# Reading a Helical Interface: A Minibinder Against a Viral Peptidyl-tRNA Hydrolase

The target is a peptidyl-tRNA hydrolase from an unclassified Ishigurovirus, and the chain shown may be one domain of it. Enzymes of this family release peptides from tRNAs that have dropped off the ribosome.

Target sequence: MKKCYVFVHRGVKGSYTGIQALHAAVRLVSQNQDHPDIKAWADEFETVVILDGGNSSNMRTIYSLLTFADNPSATFRETDMDNLVTAIAYVPSEVEYMDIENIKLNGIGNLSSSIVDVIANSKTHRG

Starting design, a minibinder: SLSPEEKIQKRIKKEMAEMLKELIKISNIEQDNEEGDPEIAKEVRKRKKKLLKIVEKFFKENRKHLSDEQIDIANFMMEEAKKN

The predicted pose of the binder on its target:
């Protein structure tokens, strides 16, 4: 099963949480139409998990870390919030997805996969 | 098999990812310190100082191999680690 994980800035509240996540996920698909994992997620699975991305520094750290991940990611910047990165969307590779699930089951992270640890240990965004 | 430059880049990427992961952990501890416990704040400062030394050494040793994006990320990490 494929999921899109979206880190949303902790300051985003209420229904805006889903709106920011939607923007980031749309950008992910629009920018990566031929990517097999992203296309499969968008066409067949469509599950979205909205995670607490923390403050602006934490969000910057997350998308910096994603530059080293297996798949591409997408960010959304909200013009009404001084172009702050408010959402980051990522569809893991099959290997990363299996590692995320293993960490959730066992609580012990794989030392070689940094974004996997972050996803597995992130809390759901409260809105 | 990987070329020498590809091996260098793989190592650089792995090291940068570990430094960013430590920075996330520090940030989570700091953000979760809602009551301002001074012992937690002291531990955060200690970990930030240690991370700063690691990133500075990494940057100095690898400068010639870093892309513009990697330089920007390294500078970001150093800036964050300097904050109180």
């Amino acid at each position: 099963m494929k999921k899109c994980y979206v880190f949303v800035h902790r300051g985003v509240k209420g229904s805006y949480t889903g709106i920011q996540a939607l923007h980031a996920a749309v950008r992910l698909v629009s920018q990566n139409q031929d990517h097999p994992d992203i296309k499969a997620w968008a066409d067949e699975f469509e599950t979205v998990v909205i995670l607490d991305g923390g403050n602006s520094s934490n969000m910057r750290t997350i998308y910096s870390l994603l530059t080293f991940a297996d798949n591409p990611s997408a960010t959304f910047r909200e013009t009404d919030m001084d172009n702050l990165v408010t959402a980051i969307a990522y569809v893991p590779s099959e290997v990363e997805y299996m590692d995320i699930e293993n960490i959730k089951l066992n609580g012990i992270g794989n030392l070689s996969s940094s974004i996997v640890d972050v996803i597995a240990n992130s809390k759901t965004h409260r809105g | 098999s990987l070329s020498p430059e590809e091996k260098i880049q793989k190592r650089i990427k792995k090291e940068m990812a570990e430094m960013l992961k430590e920075l996330i952990k520090i940030s989570n501890i700091e953000q979760d310190n809602e009551e301002g416990d001074p012992e937690i704040a002291k531990e955060v400062r200690k970990r930030k100082k240690k991370l700063l030394k690691i990133v500075e050494k990494f940057f100095k040793e690898n400068r010639k191999h870093l892309s513009d994006e990697q330089i920007d990320i390294a500078n970001f990490m150093m800036e964050e680690a300097k904050k109180n």

Every structure and binding effect in these notes is computed, not measured.

The starting design sits on the target with helix 1 and helix 3; helix 2 makes no contact. Along helix 1, the binder's L20, L23 and I24 cover a greasy patch that includes the target's T61, L65, F68 and V118, while K13 and M16 rest on F68. The binder's K21 forms a salt bridge with the target's D117, and Q31 reaches R10, G54 and N55. From helix 3, the binder's D72 pairs with the target's R60, I73 meets S64 and F68, F76 lies on R60 and T61, and E80 hydrogen-bonds to S57. This is the first working design, and each mutant is compared with the working design of its moment.

## M16E/F76Y

Judged against the working design, the M16E/F76Y mutant is predicted to bind the target far less well, so the working design stays. On helix 1, E16 still lies against the target's F68, as M16 did. On helix 3, Y76 keeps F76's packing on R60 and T61 and adds hydrogen bonds to T61 and the backbone of S57. The likelier culprit is M16E, since it sets a charge against an aromatic ring.

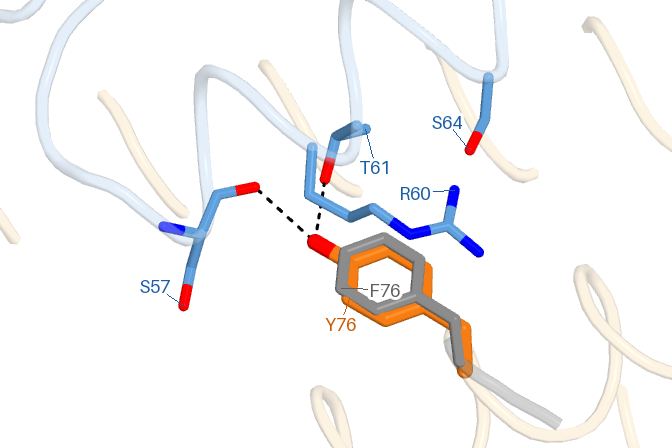
Close-up of F76Y, with the old side chain in gray, the new one in orange and the target's S57, R60, T61 and S64 in blue. These views use one predicted model apiece and draw its polar contacts as dashes; some don't hold up in repeat predictions, and the text doesn't count them.

## E22T/D72E/F76Y

Against the target, the E22T/D72E/F76Y mutant is predicted to perform better than the working design, and it becomes the new one. Position 22, on helix 1, has no steady contact before or after. On helix 3, E72 keeps D72's salt bridge with the target's R60, as expected when one acid replaces another. Y76 again packs on R60 and T61 and hydrogen-bonds to T61 and the backbone of S57. A tyrosine probably helps by adding a polar group without giving up the ring, though the three mutations are not separated.

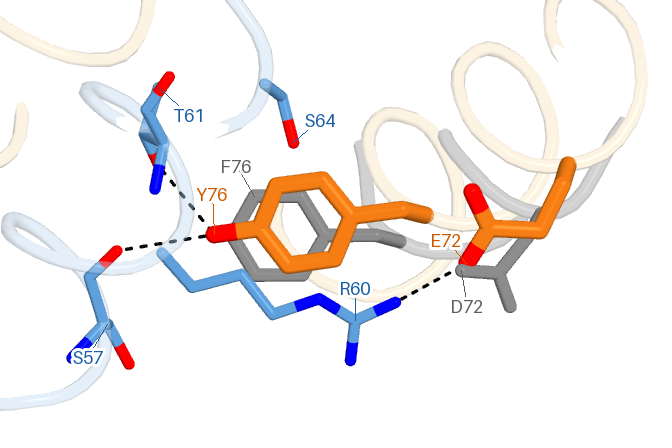
Close-up of F76Y and D72E, with the target's S57, R60, T61 and S64.

## L20F/L23V

When L20F/L23V is introduced, the complex with the target is predicted to be much weaker, and the working design stands. Both positions are on helix 1. L20 touches the target's T61, S64, L65 and F68, and L23 touches T61. The mutant cannot be placed reliably on the target, so its new contacts are unknown. One plausible reason is size: phenylalanine is bulkier than leucine, and valine is smaller.

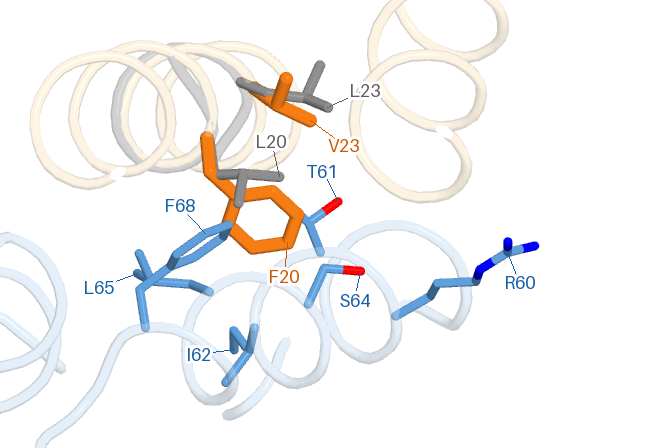
Close-up of L20F and L23V, the mutant laid onto the earlier design's pose, with the target's R60, T61, I62, S64, L65 and F68.

## E18I/K21M/E80A

E18I/K21M/E80A is predicted to be a large loss for binding and is not carried forward. On helix 1, E18 gives up its hydrogen bond to the target's S114, and K21 gives up its salt bridge with D117; M21 still packs on D117. On helix 3, A80 no longer reaches S57, which E80 hydrogen-bonds. Each mutation removes a polar link, which probably explains the result, but their shares cannot be told apart.

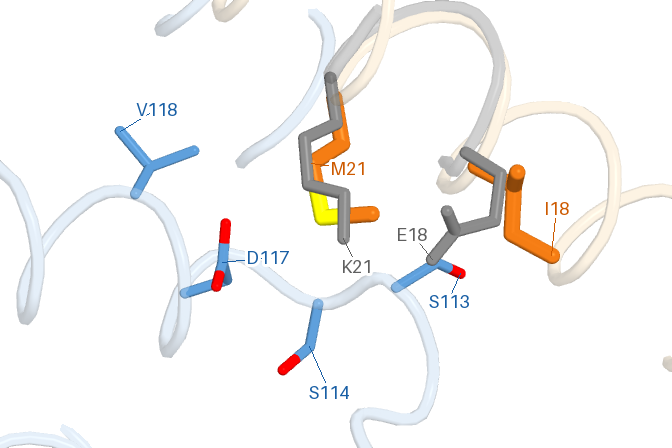
Close-up of K21M and E18I, with the target's S113, S114, D117 and V118.

## K21F/I24L/Y76D

Were the binder to take on K21F/I24L/Y76D, the predicted result would be a loss of binding, so the working design is kept. On helix 1, F21 packs on the target's S114, D117 and V118 but loses the salt bridge with D117. L24 keeps I24's contacts with T61, I62 and V118 and adds N58. On helix 3, D76 loses everything Y76 had at S57, R60 and T61. Aspartate has no ring to pack there, a probable part of the loss.

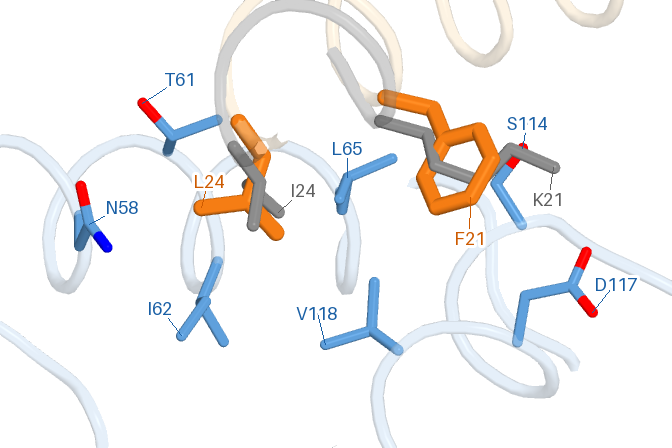
Close-up of I24L and K21F, with the target's N58, T61, I62, L65, S114, D117 and V118.

## K21R/D32H

Judged against the working design, K21R/D32H is predicted to confer diminished binding to the target, and it is set aside. R21 retains K21's packing on the target's S114 and D117 and its salt bridge with D117. Farther along helix 1, H32 loses the salt bridge that D32 makes with R10, although the binder's Q31 gains a hydrogen bond to R10. Losing an acid opposite an arginine is a reasonable suspect, but K21R is not cleared.

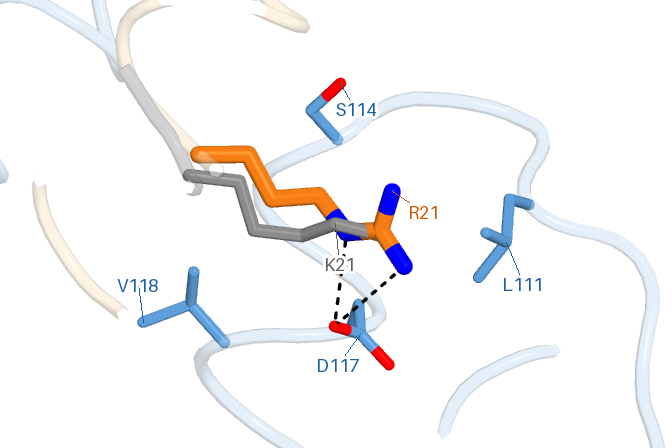
Close-up of K21R, with the target's L111, S114, D117 and V118.

## E18H/I24M/E69S

Against the target, the E18H/I24M/E69S mutant is predicted to perform far worse than the working design, which remains in place. H18 keeps only a marginal touch on the target's S114, where E18 has a hydrogen bond. M24 meets the same T61, I62 and V118 as I24, while the neighboring L23 loses T61. On helix 3, E69's faint contact with T67 disappears. The loss of E18's hydrogen bond may contribute, but these contacts do not fully account for so large a drop.

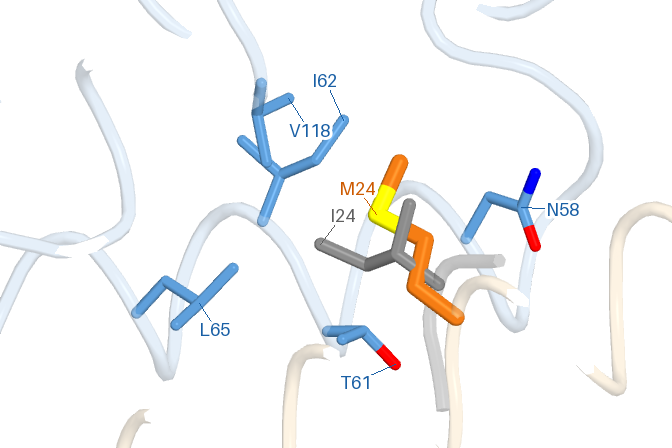
Close-up of I24M, with the target's N58, T61, I62, L65 and V118.

## A17P/L20S/I24F

When A17P/L20S/I24F is introduced, the complex with the target is predicted to be much weaker, and the working design holds. All three positions lie on helix 1. A17 packs on the target's F68 and its backbone hydrogen-bonds to S114; L20 covers T61, S64, L65 and F68; I24 covers T61, I62 and V118. The mutant has no dependable placement. Proline disrupts helices and serine is a poor greasy contact, so either could plausibly be to blame.

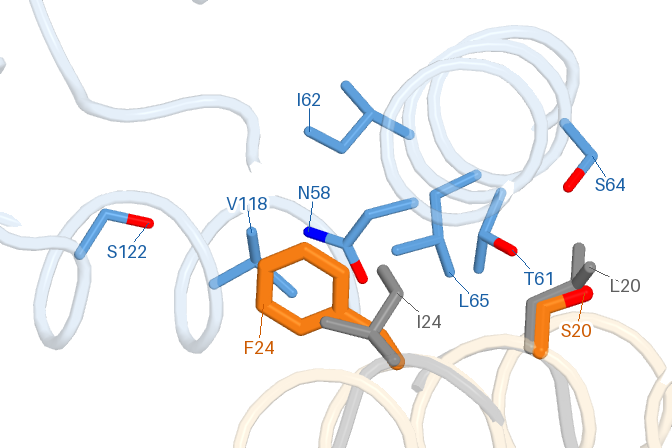
Close-up of I24F and L20S, with the target's N58, T61, I62, S64, L65, V118 and S122.

## K25F/I54K

K25F/I54K is predicted to be a gain for binding, and it becomes the working design. K25, on helix 1, has no steady contact, whereas F25 packs on the target's V118 and N121. Position 54, on helix 2, touches nothing in either version. Elsewhere, the binder's K21 now also packs on V118, E18 gains a backbone hydrogen bond to S114, and Q31 loses R10. The new aromatic contact is the likeliest source of the gain, though I54K could act indirectly.

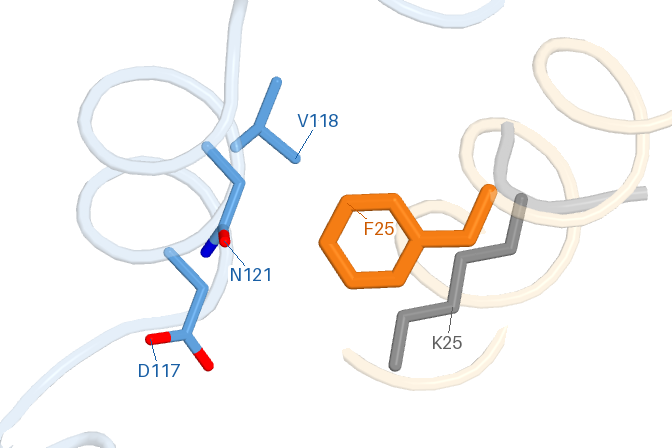
Close-up of K25F, with the target's D117, V118 and N121.

## L20W/D32W/E80S

Were the binder to take on L20W/D32W/E80S, the predicted result would be a large loss of binding, so the working design is unchanged. L20 packs on the target's T61, S64, L65 and F68, D32 forms salt bridges with R10 and K123, and E80, on helix 3, hydrogen-bonds to S57. The mutant's position on the target is too uncertain to read new contacts. Tryptophan is much larger than leucine and carries no charge to replace aspartate's, so both helix 1 mutations are suspect.

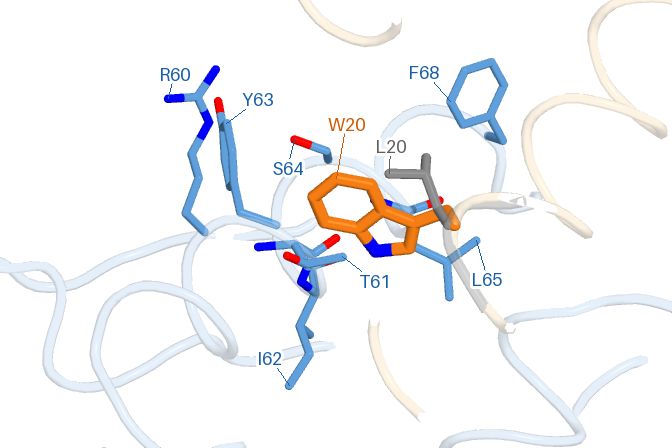
Close-up of L20W, the mutant laid onto the earlier design's pose, with the target's R60, T61, I62, Y63, S64, L65 and F68.

## A17L/E18I/S27Y

Judged against the working design, A17L/E18I/S27Y is predicted to confer greatly diminished binding to the target, and it is dropped. All three are on helix 1. L17 packs on the target's L65 and S114 but loses A17's contact with F68 and its backbone hydrogen bond to S114. I18 loses E18's hydrogen bonds to S114. Y27 gains packing on S57 and N58, yet F25 loses V118 and N121. Leucine's extra bulk at 17 may shift the helix.

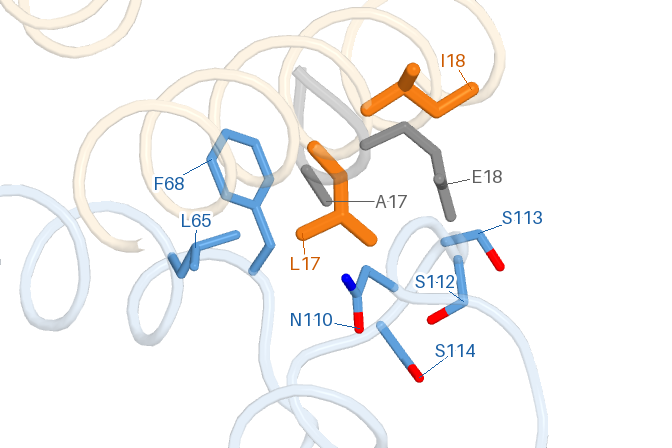
Close-up of A17L and E18I, with the target's L65, F68, N110, S112, S113 and S114.

## K21A/I24V/R45K

Against the target, the K21A/I24V/R45K mutant is predicted to perform about on par with the working design, which is retained. A21 loses the salt bridge with the target's D117 and touches S113 instead. V24 keeps T61, I62 and V118 but loses L65. Position 45, on helix 2, makes no steady contact. The hydrogen bonds from A17 and E18 to S114 vanish too. The contacts do not explain why so much can go at so little cost.

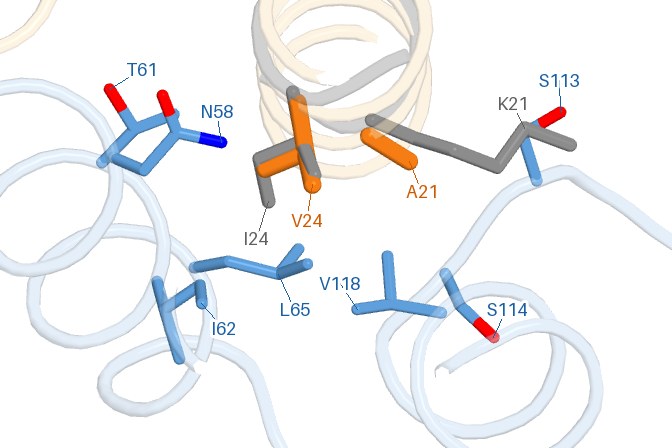
Close-up of I24V and K21A, with the target's N58, T61, I62, L65, S113, S114 and V118.

## E18F/K21R/E80R

When E18F/K21R/E80R is introduced, the complex with the target is predicted to be weaker, and the working design stays. F18 barely reaches the target's S114, losing E18's hydrogen bonds. R21 keeps the salt bridge with D117 but not K21's packing on V118. On helix 3, R80 packs on S57 and hydrogen-bonds to its backbone and to T61. Helix 3 therefore gains contacts, and the loss more likely comes from helix 1, where phenylalanine cannot replace glutamate's polar link.

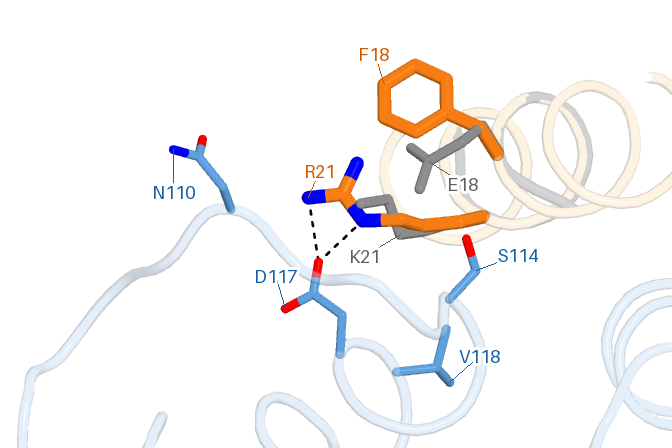
Close-up of K21R and E18F, with the target's N110, S114, D117 and V118.

## M16L/L20M/Y76W

M16L/L20M/Y76W is predicted to be a large loss for binding, and it goes no further. On helix 1, L16 still meets the target's F68, and M20 still meets T61, S64, L65 and F68. On helix 3, W76 keeps a hydrogen bond to T61 and packs on S57 and R60, but loses Y76's packing on T61 and its hydrogen bonds to the backbone of S57 and T61. Tryptophan's larger ring system may fit poorly, though the other mutations remain possible causes.

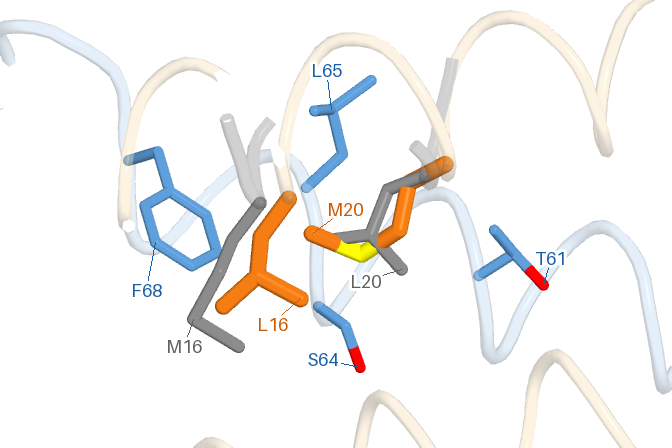
Close-up of L20M and M16L, with the target's T61, S64, L65 and F68.

## A17S/K50A/S67N

Were the binder to take on A17S/K50A/S67N, the predicted result would be a loss of binding, so the working design is kept. S17 only grazes the target's L65 and F68, where A17 packs on F68 and makes a backbone hydrogen bond to S114. E18's backbone hydrogen bond to S114 also goes. Positions 50, on helix 2, and 67, in a loop, touch nothing before or after. The likeliest cause is A17S, which puts a polar group beside greasy neighbors.

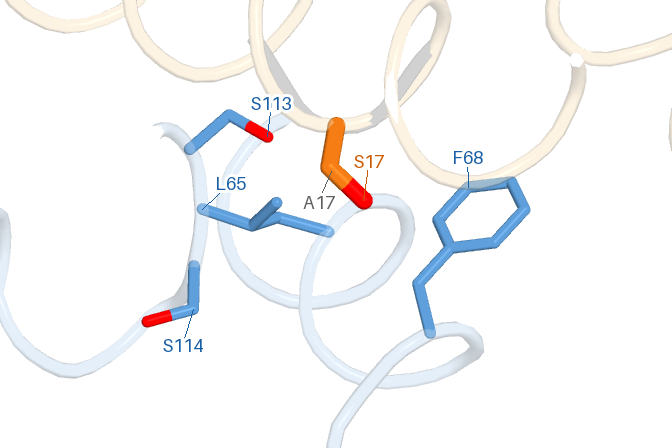
Close-up of A17S, with the target's L65, F68, S113 and S114.

## K13A/F25Y/E72L

Judged against the working design, K13A/F25Y/E72L is predicted to confer essentially no change in binding to the target, and the working design stands. A13 still packs on the target's F68. Y25 keeps V118, loses N121 and gains hydrogen bonds to D117, side chain and backbone. On helix 3, L72 loses what is already only a slight touch on R60. Y25's new polar contacts may offset its lost packing.

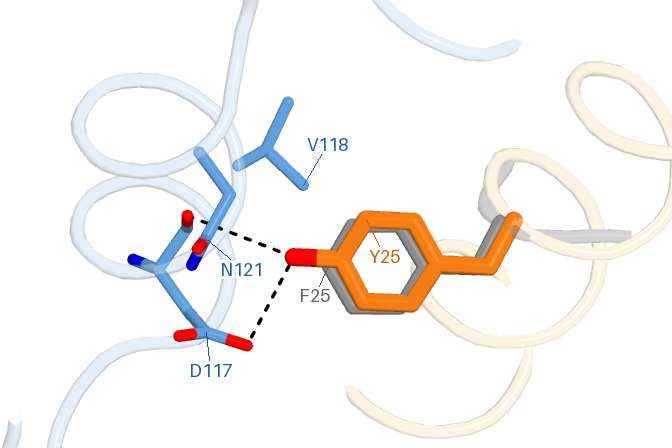
Close-up of F25Y, with the target's D117, V118 and N121.

## K13R/L20V/I73T

Against the target, the K13R/L20V/I73T mutant is predicted to perform far worse than the working design, and it is not adopted. K13 packs on the target's F68, L20 on T61, S64, L65 and F68, and I73, on helix 3, on S64 and F68. No trustworthy placement exists for the mutant. Valine is smaller than leucine, and threonine is more polar than isoleucine, so the greasy contact probably suffers.

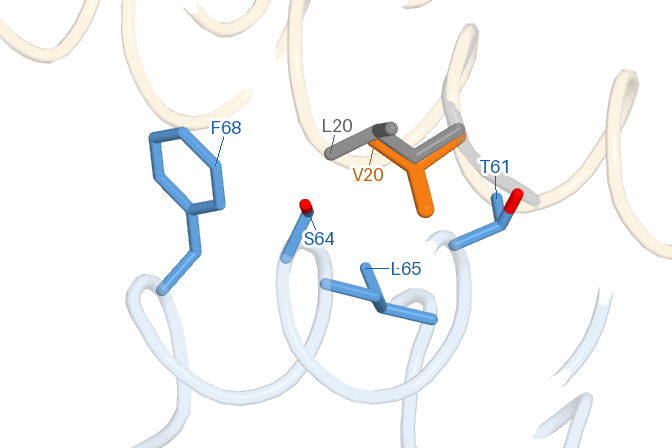
Close-up of L20V, the mutant laid onto the earlier design's pose, with the target's T61, S64, L65 and F68.

## F25Y/S27L/Q70K

When F25Y/S27L/Q70K is introduced, the complex with the target is predicted to be tighter, and this mutant becomes the working design. Y25 trades F25's packing on the target's V118 and N121 for hydrogen bonds to D117. L27 packs on S57 and N58, where S27 barely reaches N58. On helix 3, K70 newly packs on F68. A17 loses F68, and Q31 shifts from N55 and N58 toward R10. Leucine's larger greasy surface probably helps, but no mutant isolates it.

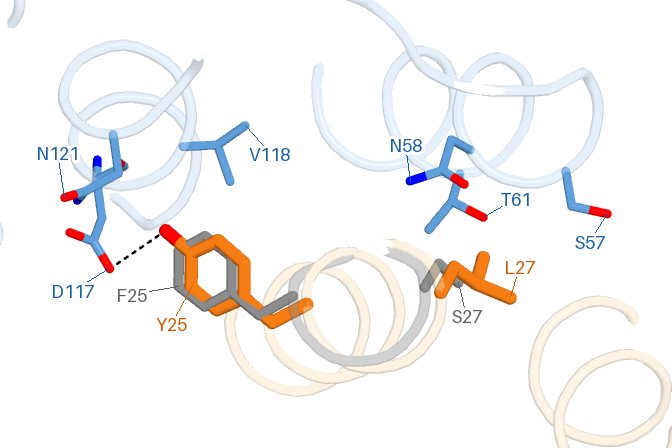
Close-up of F25Y and S27L, with the target's S57, N58, T61, D117, V118 and N121.

## L27M/N28G

L27M/N28G is predicted to be a loss for binding, so the working design is unchanged. M27 packs on the target's S57 and N58 just as L27 does. G28 barely meets N58, to which N28 hydrogen-bonds, and Y25 loses its hydrogen bond to the backbone of D117. Glycine has no side chain to make N28's contact and loosens helices, which makes N28G the likelier cause.

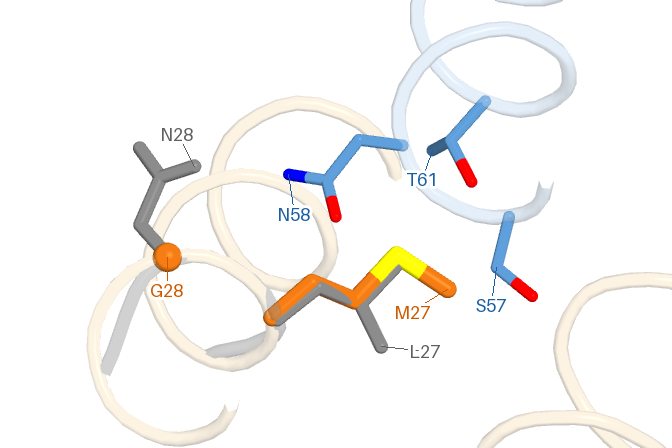
Close-up of L27M and N28G, with the target's S57, N58 and T61.

## The final design

The best design overall is the F25Y/S27L/Q70K mutant, which also carries E22T, D72E, F76Y and I54K from earlier rounds. It is predicted to bind far better than the starting design.

Final design: SLSPEEKIQKRIKKEMAEMLKTLIYILNIEQDNEEGDPEIAKEVRKRKKKLLKKVEKFFKENRKHLSDEKIEIANYMMEEAKKN

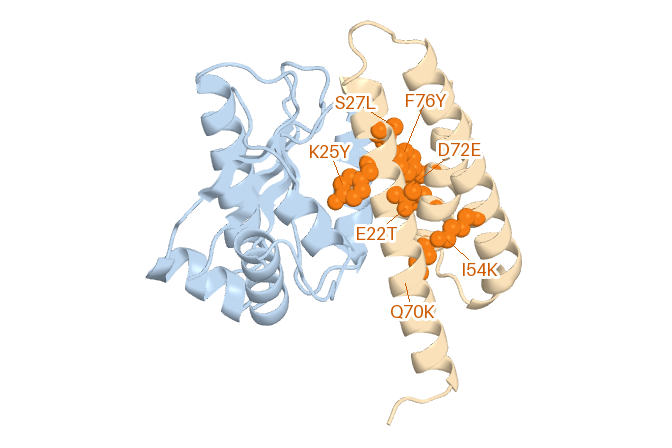
The whole final complex, with the target in pale blue, the binder in pale orange and the side chains that differ from the start as orange spheres.

## What this target wants from a binder

The predictions favor a greasy core on helix 1. Leucine at 20, over the target's T61, S64, L65 and F68, is the clearest case: phenylalanine, serine, tryptophan, methionine and valine all appear in much weaker mutants, though always with other mutations. Position 24 also wants a greasy side chain, and valine appears tolerable there. Position 17 favors small, nonpolar alanine; proline, leucine and serine all accompany losses.

Around that core, the predictions favor polar groups that match the target. Glutamate at 18 suits S114, and no replacement tried there avoids a loss. Aspartate at 32 suits R10, and glutamate at 80 suits S57, with the same caution about combined mutations. Lysine at 21 pairs with D117, but alanine's near-neutral result suggests that this salt bridge is not essential.

Tyrosine is favored at 76, where it combines ring packing with hydrogen bonds; aspartate and tryptophan both come with losses. An aromatic residue at 25 and leucine at 27 also appear in improved designs. What to avoid is a charge against F68 at position 16, a helix breaker within helix 1, and any swap at the core that markedly changes size or polarity.